# Substitution trials on an antibody Fv against the ThiamineS protein of Methanosalsum

## Target and site

The target was the ThiamineS protein from Methanosalsum, possibly one domain of a longer chain. Proteins of the ThiS family are small sulfur carriers with a ubiquitin-like fold.

Target sequence: MSKKINLKLLMGNKSEKKMDVDDECTYEELLNILDINPETVLVLNNGQAVPLDEIIDSGDLTILKIVSGG

The binder was an antibody Fv, a VH paired with a VL.

Starting sequence: VH: QVQLVQSGAEVKKPGASVKVSCKASGYTFTFNDIHWVRQAPGQGLEWMGYIKTDNGATEYNQKFKDRVTMTRDTSTSTVYMELSSLRSEDTAVYYCARVVKKRYGMSYWGQGTLVTVSS VL: DVVMTQSPLSLPVTLGQPASISCRSSQSLLDSRGDNLLHWFQQRPGQSPRRLIYKVSKRSSGVPDRFSGSGSGTDFTLKISRVEAEDVGVYYCSQSLHTPPTFGGGTKVEIK

Here is the predicted structure of the unmutated complex.
Amino acid sequence: MSKKINLKLLMGNKSEKKMDVDDECTYEELLNILDINPETVLVLNNGQAVPLDEIIDSGDLTILKIVSGG
Amino acid sequence: QVQLVQSGAEVKKPGASVKVSCKASGYTFTFNDIHWVRQAPGQGLEWMGYIKTDNGATEYNQKFKDRVTMTRDTSTSTVYMELSSLRSEDTAVYYCARVVKKRYGMSYWGQGTLVTVSS
Amino acid sequence: DVVMTQSPLSLPVTLGQPASISCRSSQSLLDSRGDNLLHWFQQRPGQSPRRLIYKVSKRSSGVPDRFSGSGSGTDFTLKISRVEAEDVGVYYCSQSLHTPPTFGGGTKVEIK
Repeated sequence: MSKKINLKLLMGNKSEKKMDVDDECTYEELLNILDINPETVLVLNNGQAVPLDEIIDSGDLTILKIVSGG
Repeated sequence: QVQLVQSGAEVKKPGASVKVSCKASGYTFTFNDIHWVRQAPGQGLEWMGYIKTDNGATEYNQKFKDRVTMTRDTSTSTVYMELSSLRSEDTAVYYCARVVKKRYGMSYWGQGTLVTVSS
Repeated sequence: DVVMTQSPLSLPVTLGQPASISCRSSQSLLDSRGDNLLHWFQQRPGQSPRRLIYKVSKRSSGVPDRFSGSGSGTDFTLKISRVEAEDVGVYYCSQSLHTPPTFGGGTKVEIK
């Protein structure tokens, strides 16, 4: 089974993606599919940071680049 | 879609070894661990151990520690469980199961492999 | 090892009636995030186990809403609100907090 997610990427530029993932995809697995280093970003679900080892439970996510030292 | 497809049934004599395969598809193989569980005829479920698919590290139930070996091949997305020094009480259906993370338990299971040990 | 004790061992049920299965663990299943790592599996005759419910009350994909789970700590319950013919099988509780993971002895649900 799969689920649809809507993704906002705020990593310097703003972009949006829609994609399908398996029903037990975690946030860290999503970052791997997108070729994003998990240490460089924060994943938000409804404005709240999520533990990356949890299964994605919302279809509306934001990936935000972390500004180091700031 | 997530699938775990296991190798076919085996008949073995006491003292032999058996190696069961479990081929995974429909997800990123190295992101989820594979556990092995067996079920003797008419009995419940018994955890045997697991293998981390990313690095090959294993943890075995102490009951089987001296007789079980789990390996994986990332190029074919396949896990193997080998049980040696077989006894009649090892007759069981052997299942592989995907674990995304410990906190979610075993989600998808293979179809099972019957291993019969008889003289 | 954590002992998981199910009751009853055999549960004959009339079609359309509710069923309830109890699971008790010998240790708390509450993790550091506040979740109880107690899961329920269904094994239909001749089939592999299938996860019905994880973390006490969360239904897996494709599991009908007549299945519900509750409980905390050491006492847990699986309920089927209206038993259907396809619900025949053996139900297992399982914990994944403590090593090794362990299963209850099973509850056989049958239509009487």

Numbering runs sequentially along each chain. Binder residues are labelled VH or VL; all others belong to the target. Both the structures and the outcomes reported here were computed, and no experiment has tested them.

The site was strongly acidic. Asp22, Asp23 and Glu24 lay on one stretch, Glu28 and Glu29 on a helix with Asn32 and Ile33, and Asp53 and Glu54 on a loop beside Ile55. Met1 added a nonpolar edge.

The starting model answered that charge with bases: VH Arg98 bridged Asp22 and Glu24, VH Lys101 bridged Glu28, VL Arg33 bridged Asp53 and Glu54, and VL Arg51 bridged Glu24. VH Phe31 packed against the helix, VH Tyr104 against Glu54 and Ile55, and VH Tyr108 hydrogen-bonded to Asp23. Each trial below altered the parent sequence, meaning the best design so far.

## Trial 1: VH Y27F

VH Y27F was tried, and binding to the target rose, per the model. The substitution became part of the parent sequence. VH Tyr27, in CDR-H1, had only grazed Asp22 and Glu29, and Phe27 did the same without the hydroxyl. Elsewhere, VH Val100 gained packing on Ile55. The local contacts hardly changed, so they do not explain the gain.

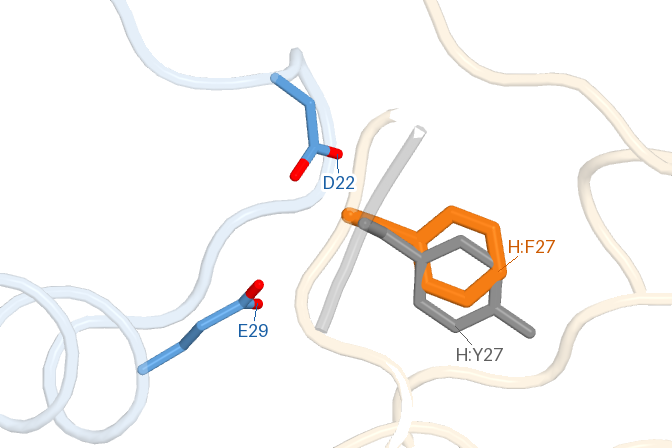
VH Y27F near target Asp22 and Glu29, with the old side chain in gray, the new one in orange and the target's residues in blue. Only one of the repeated predictions is pictured each time, with dashes for its possible hydrogen bonds; some don't hold up in repeat predictions, and the text doesn't count them.

## Trial 2: VH N32Y

VH N32Y was flagged by the model as probably tighter than the parent sequence, and it was carried forward. VH Asn32, in CDR-H1, had made only slight contact with Glu29; Tyr32 hydrogen-bonded to Asp22. VH Arg98 added a salt bridge with Asp23, and VH Tyr108 a hydrogen bond to the backbone of Met1. In exchange, VH Thr28 lost its hydrogen bonds to Glu29 and VH Val2 its packing on Asp22. The larger, still polar tyrosine probably suited this acidic surface better than asparagine.

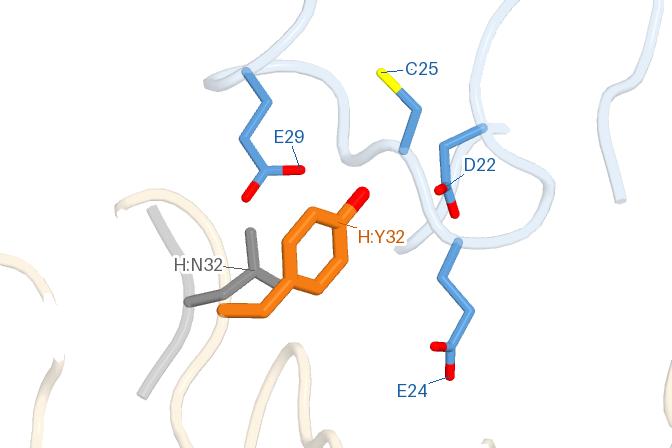
VH N32Y with target Asp22, Glu24, Cys25 and Glu29.

## Trial 3: VH Y32F + VH V100Y + VL S61V

The binder bearing VH Y32F + VH V100Y + VL S61V was predicted to stick to the target far worse than the parent sequence, which was kept. In the parent, VH Tyr32 hydrogen-bonded to Asp22, VH Val100 in CDR-H3 packed on Glu24 and Ile55, and VL Ser61 in CDR-L2 packed on Met1 and Asp23 and hydrogen-bonded to Asp23. The model could not place the variant reliably, so its new contacts cannot be read. Two of the substitutions removed hydroxyls that had been bonded to acids, a possible cost, but the three effects cannot be separated.

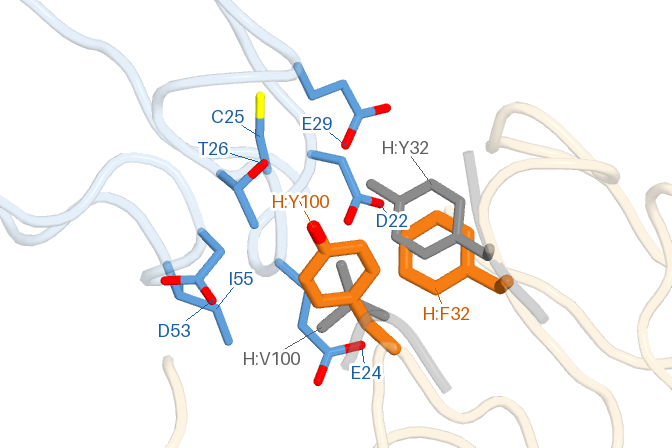
VH V100Y and VH Y32F with target Asp22, Glu24, Cys25, Thr26, Glu29, Asp53 and Ile55.

## Trial 4: VH Y32F + VH V100Y + VH Y108I

VH Y32F + VH V100Y + VH Y108I was tried, and binding to the target dropped sharply, per the model. The parent sequence stood. The first two substitutions removed the same contacts as before. The third replaced VH Tyr108, in CDR-H3, which had packed on Asp23 and hydrogen-bonded to it and to the backbone of Met1. Isoleucine cannot form such side-chain hydrogen bonds, which may have contributed. Again no dependable placement emerged, and no single substitution can be blamed.

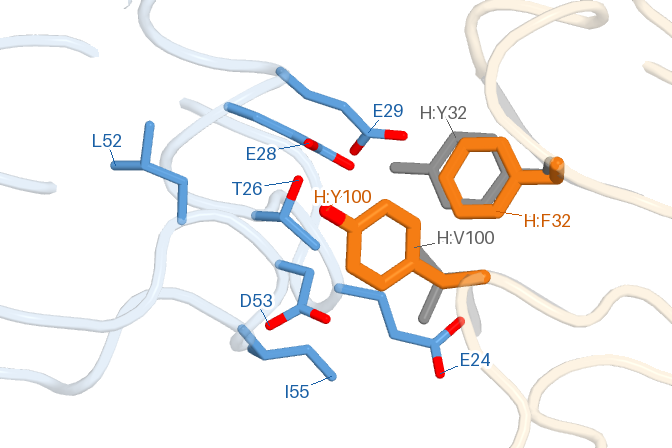
VH V100Y and VH Y32F, with the variant laid onto the earlier design's pose, beside target Glu24, Thr26, Glu28, Glu29, Leu52, Asp53 and Ile55.

## Trial 5: VH F31L + VL R33K + VL D35H

VH F31L + VL R33K + VL D35H was flagged by the model as probably far looser than the parent sequence, which was retained. VH Phe31, in CDR-H1, had packed on Glu29 and Asn32; Leu31 packed on Ile55 instead, in a shifted binding pose. In CDR-L1, VL Arg33 had bridged Asp53 and Glu54, whereas Lys33 held no lasting contact despite its positive charge. VL Asp35 had sat near the like-charged Glu54, and His35 also lacked a stable contact. Losing the light-chain salt bridges probably hurt, though the shared change of pose hides each substitution's share.

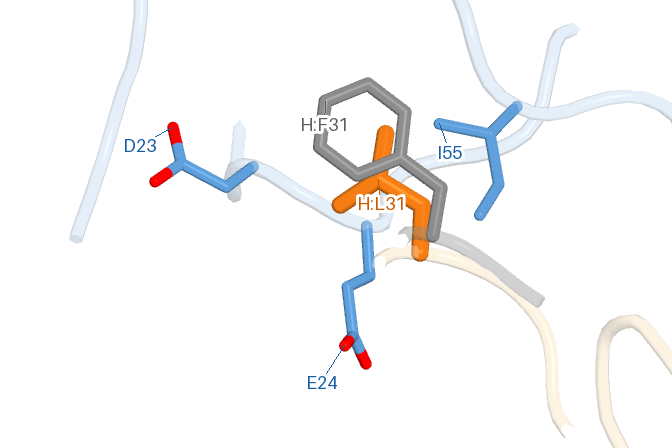
VH F31L with target Asp23, Glu24 and Ile55, the old binder laid onto the new pose.

## Trial 6: VH F31V + VH R98Y + VL R33D

The binder bearing VH F31V + VH R98Y + VL R33D was predicted to stick to the target far worse than the parent sequence, so nothing was carried forward. VH Arg98, in CDR-H3, had bridged Asp22, Asp23 and Glu24; Tyr98 instead packed on and hydrogen-bonded to Glu54. VH Val31 moved its packing from the helix to Glu24 and Ile55, and VL Asp33 lost the bridges to Asp53 and Glu54. The pose changed here too. Removing two positive charges from an acidic site is a likely contributor, but the trial does not isolate it.

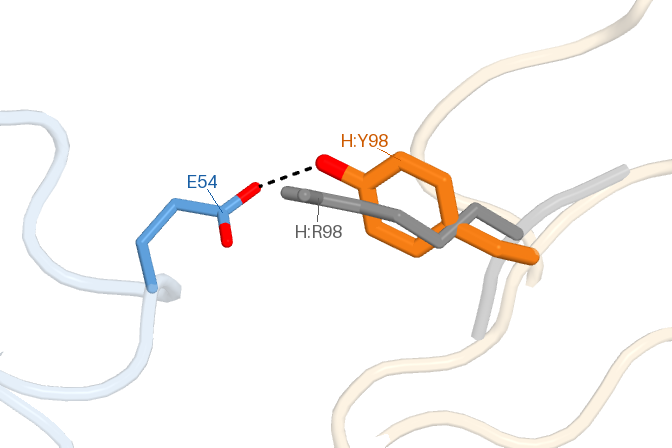
VH R98Y with target Glu54, the old binder laid onto the new pose.

## Trial 7: VH Y104H

VH Y104H was tried, and binding to the target fell far below that of the parent sequence, per the model. The parent was unchanged. VH Tyr104, in CDR-H3, had packed on Ile55 and hydrogen-bonded to its backbone and to Glu54. His104 kept the packing and the Glu54 bond but lost the backbone bond. VL Tyr54 gained packing on Ile55, while VH Tyr32, Val100 and Tyr108 each lost a contact. Histidine, smaller than tyrosine, probably filled this position less well.

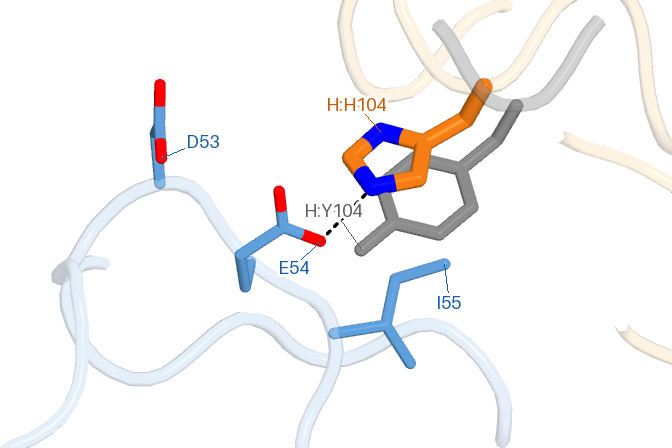
VH Y104H with target Asp53, Glu54 and Ile55.

## Trial 8: VH Y108F

VH Y108F was flagged by the model as probably far looser than the parent sequence, and it was set aside. VH Tyr108 had hydrogen-bonded to Asp23 and to the backbone of Met1 while packing on Asp23. Phe108 kept the ring but only brushed Glu24, and VH Arg98 lost its salt bridge with Asp23. The missing hydroxyl is the likely cause, since it was the only group removed.

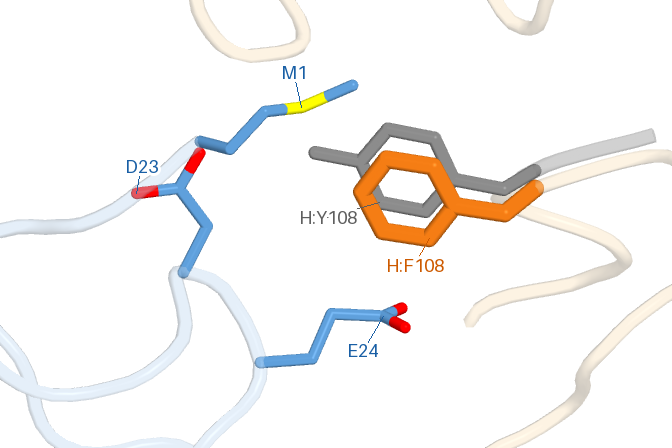
VH Y108F with target Met1, Asp23 and Glu24.

## Trial 9: VH S107Y

The binder bearing VH S107Y was predicted to stick to the target far worse than the parent sequence, which was kept. VH Ser107, in CDR-H3, had hydrogen-bonded to Glu24. Tyr107 hydrogen-bonded to Asp23 and packed on Asp23 and Glu24, and VH Thr28 and Val2 regained contacts. Against that, VH Tyr32 lost its bond to Asp22, Arg98 its bridge to Asp23, and Tyr104 its bond to the Ile55 backbone. The bulkier side chain probably disturbed its neighbours more than its own contacts repaid.

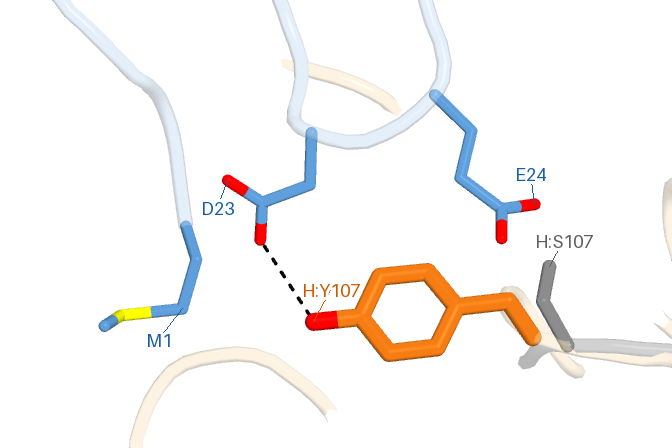
VH S107Y with target Met1, Asp23 and Glu24.

## Trial 10: VH T28L + VH K102P + VL L97E

VH T28L + VH K102P + VL L97E was tried, and binding to the target rose, per the model. All three substitutions joined the parent sequence. VH Thr28, in CDR-H1, had no lasting contact in the parent; Leu28 packed on Glu29 and Ile33. VH position 102, in CDR-H3, and VL position 97, in CDR-L3, lacked stable target contacts before and after. VH Phe31 added packing on Glu28, while VH Arg103 and Tyr104 released Glu54, and VL Asp35 no longer crowded it. Leucine's nonpolar contact with Ile33 may have helped, but the gain belongs to the set.

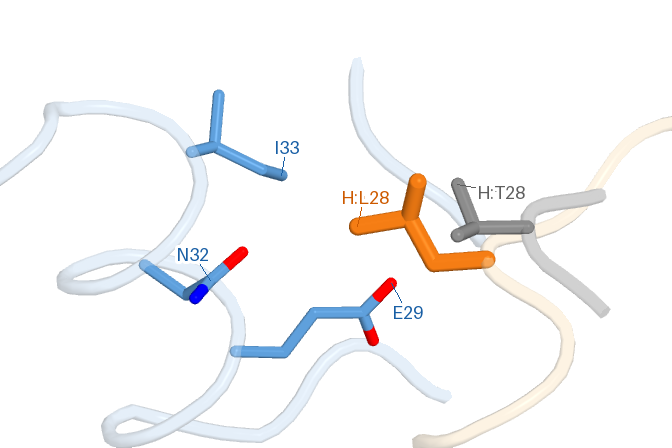
VH T28L with target Glu29, Asn32 and Ile33.

## Trial 11: VH F31L

VH F31L was flagged by the model as probably far looser than the parent sequence, and it was not adopted. VH Phe31 had packed on Glu28, Glu29 and Asn32; Leu31 kept only Glu29. VH Leu28 also lost packing on Glu29, and VH Tyr108 its bond to the Met1 backbone. New contacts from VH Arg103 and Tyr104 to Glu54 did not compensate. The flat aromatic ring probably covered the helix better than leucine could.

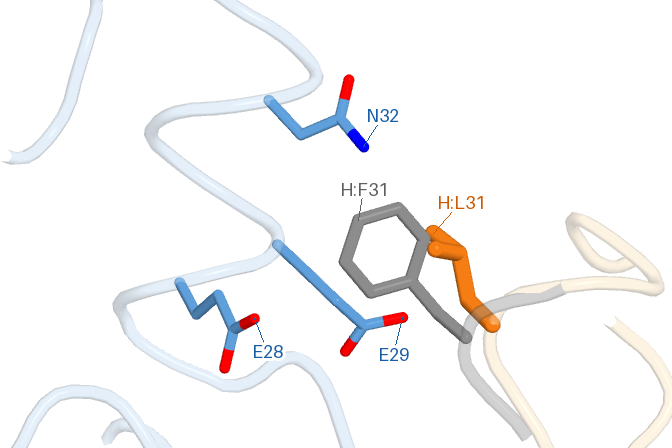
VH F31L with target Glu28, Glu29 and Asn32.

## Trial 12: VH L28V + VH Y32H + VL S61M

The binder bearing VH L28V + VH Y32H + VL S61M was predicted to stick to the target far worse than the parent sequence, which stayed in place. VH Val28 still packed on Glu29 and Ile33 and added a backbone hydrogen bond to Glu29. VH His32 matched Tyr32 in packing on and hydrogen-bonding to Glu29. VL Met61 kept Met1 and Asp23 and reached Lys3. VH Arg103 gained a bridge to Glu54, but VH Arg98 lost its bridge to Asp23. That loss may matter, yet the contacts do not account for so large a drop.

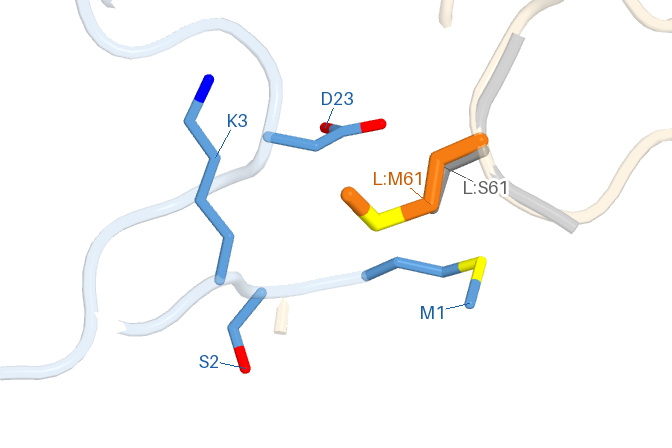
VL S61M with target Met1, Ser2, Lys3 and Asp23.

## Trial 13: VH Y32E

VH Y32E was tried, and binding to the target dropped sharply, per the model. The parent sequence remained. VH Tyr32 had packed on Glu29 and hydrogen-bonded to it. With Glu32, the model gave no trustworthy placement, so no replacement contacts can be described. Repulsion between a new negative charge and the acidic site is the probable reason.

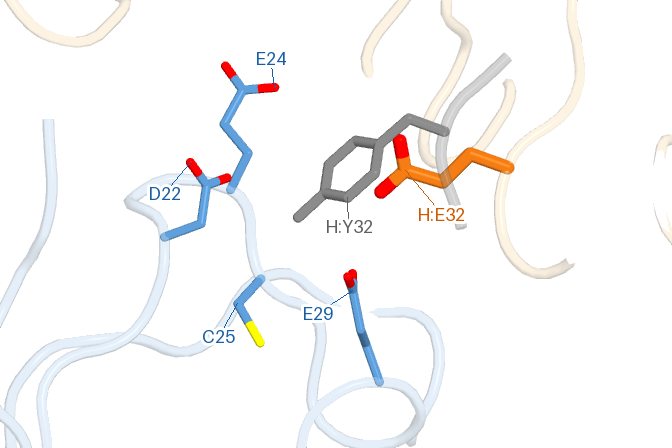
VH Y32E with target Asp22, Glu24, Cys25 and Glu29.

## Trial 14: VH Y104D

VH Y104D was flagged by the model as probably far looser than the parent sequence, which was retained. VH Tyr104 had packed on Ile55 and hydrogen-bonded to its backbone; Asp104 merely skimmed Ile55. VH Tyr32 gained a bond to the Glu24 backbone, but VH Lys101 lost its bridge to Glu28. A short, charged side chain was probably a poor partner for nonpolar Ile55.

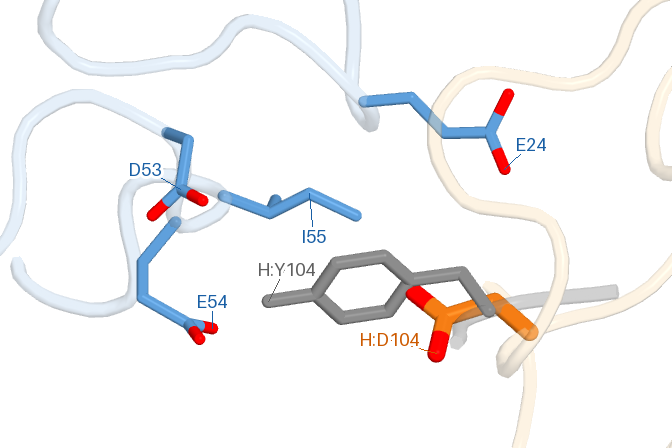
VH Y104D with target Glu24, Asp53, Glu54 and Ile55.

## Trial 15: VH L28S + VH Y32K + VH R98H

The binder bearing VH L28S + VH Y32K + VH R98H was predicted to stick to the target far worse than the parent sequence, and none of it was kept. VH Ser28 lost the packing on Glu29 and Ile33. VH Lys32 left Glu29 and bridged Glu54, while VH His98 gave up the bridges to Asp22, Asp23 and Glu24 for a glancing contact with Glu54. The pose differed from the parent's. Losing the arginine's bridges probably contributed, but the substitutions cannot be separated.

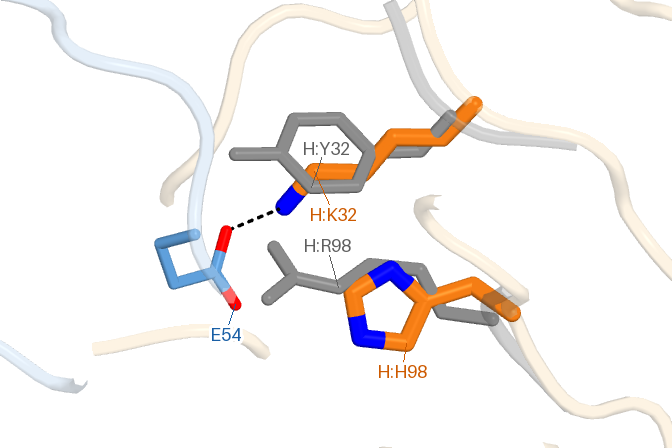
VH Y32K and VH R98H with target Glu54, the old binder laid onto the new pose.

## Trial 16: VH Y104F

VH Y104F was tried, and binding to the target fell far below that of the parent sequence, per the model. The substitution was rejected. VH Phe104 packed on Ile55 and also on Glu54, and VH Arg103 and VL Lys55 gained bridges to Glu54. What disappeared was the tyrosine's hydrogen bond to the Ile55 backbone. Its loss is the likeliest reason, as the ring and its packing remained.

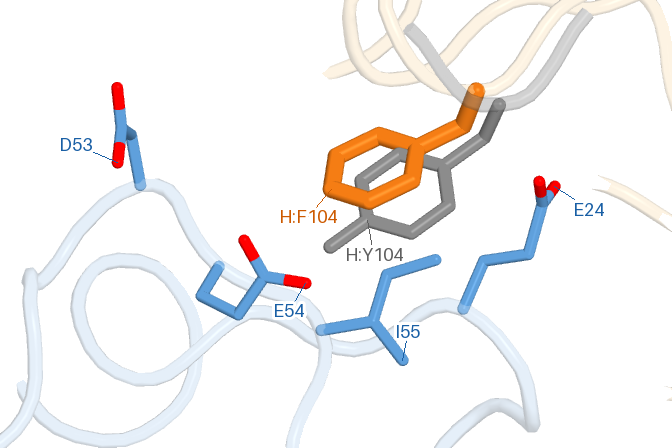
VH Y104F with target Glu24, Asp53, Glu54 and Ile55.

## Final design

The best design overall was the parent sequence established by Trial 10, carrying VH Y27F + VH T28L + VH N32Y + VH K102P + VL L97E. It was predicted to bind far better than the starting sequence.

Final sequence: VH: QVQLVQSGAEVKKPGASVKVSCKASGFLFTFYDIHWVRQAPGQGLEWMGYIKTDNGATEYNQKFKDRVTMTRDTSTSTVYMELSSLRSEDTAVYYCARVVKPRYGMSYWGQGTLVTVSS VL: DVVMTQSPLSLPVTLGQPASISCRSSQSLLDSRGDNLLHWFQQRPGQSPRRLIYKVSKRSSGVPDRFSGSGSGTDFTLKISRVEAEDVGVYYCSQSEHTPPTFGGGTKVEIK

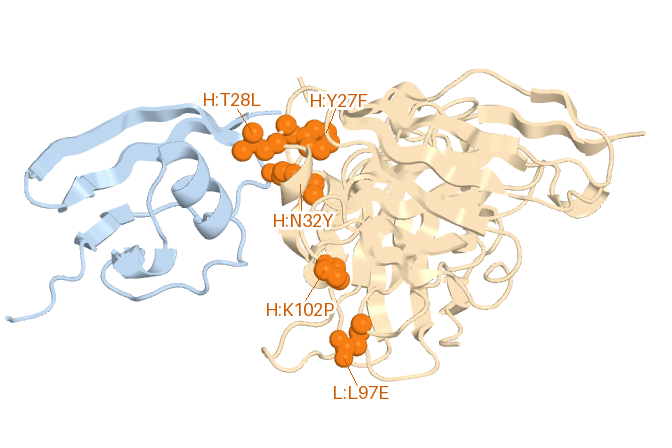
The whole final complex, with the target in pale blue, the binder in pale orange and the side chains that differ from the start as orange spheres.

## What this target wants from a binder

The predictions favored a binder that meets the acidic site with positive charge, aromatic rings and well-placed hydroxyls. The clearest evidence came from single substitutions in VH. Position 104 favored tyrosine, which combined packing on Ile55 with a hydrogen bond to its backbone; phenylalanine, histidine and aspartate all lost that bond and ranked far lower. Position 108 likewise favored tyrosine over phenylalanine, pointing to its bonds with Asp23 and Met1. Position 31 favored phenylalanine against the helix over leucine, and position 107 favored small serine over tyrosine.

At VH position 32, tyrosine improved on asparagine, while glutamate did badly. Phenylalanine, histidine and lysine appeared there only in failed combinations, so their own effects remain open. Leucine at VH 28 offered nonpolar contact with Ile33, but its benefit was never separated from that of VH K102P and VL L97E, neither of which touched the target steadily.

Arginine at VH 98 and VL 33 is best kept: every variant that replaced either one ranked far worse, though always alongside other changes. VH Lys101 and VL Arg51 also bridged acids, but were never varied. Valine at VH 100 and serine at VL 61 are sensible defaults on similarly mixed evidence.

The predictions advised against adding negative charge at the contact surface, trimming the hydroxyls of VH Tyr104 and Tyr108, or trading established contacts for new ones to Glu54, which repeatedly accompanied poorer designs.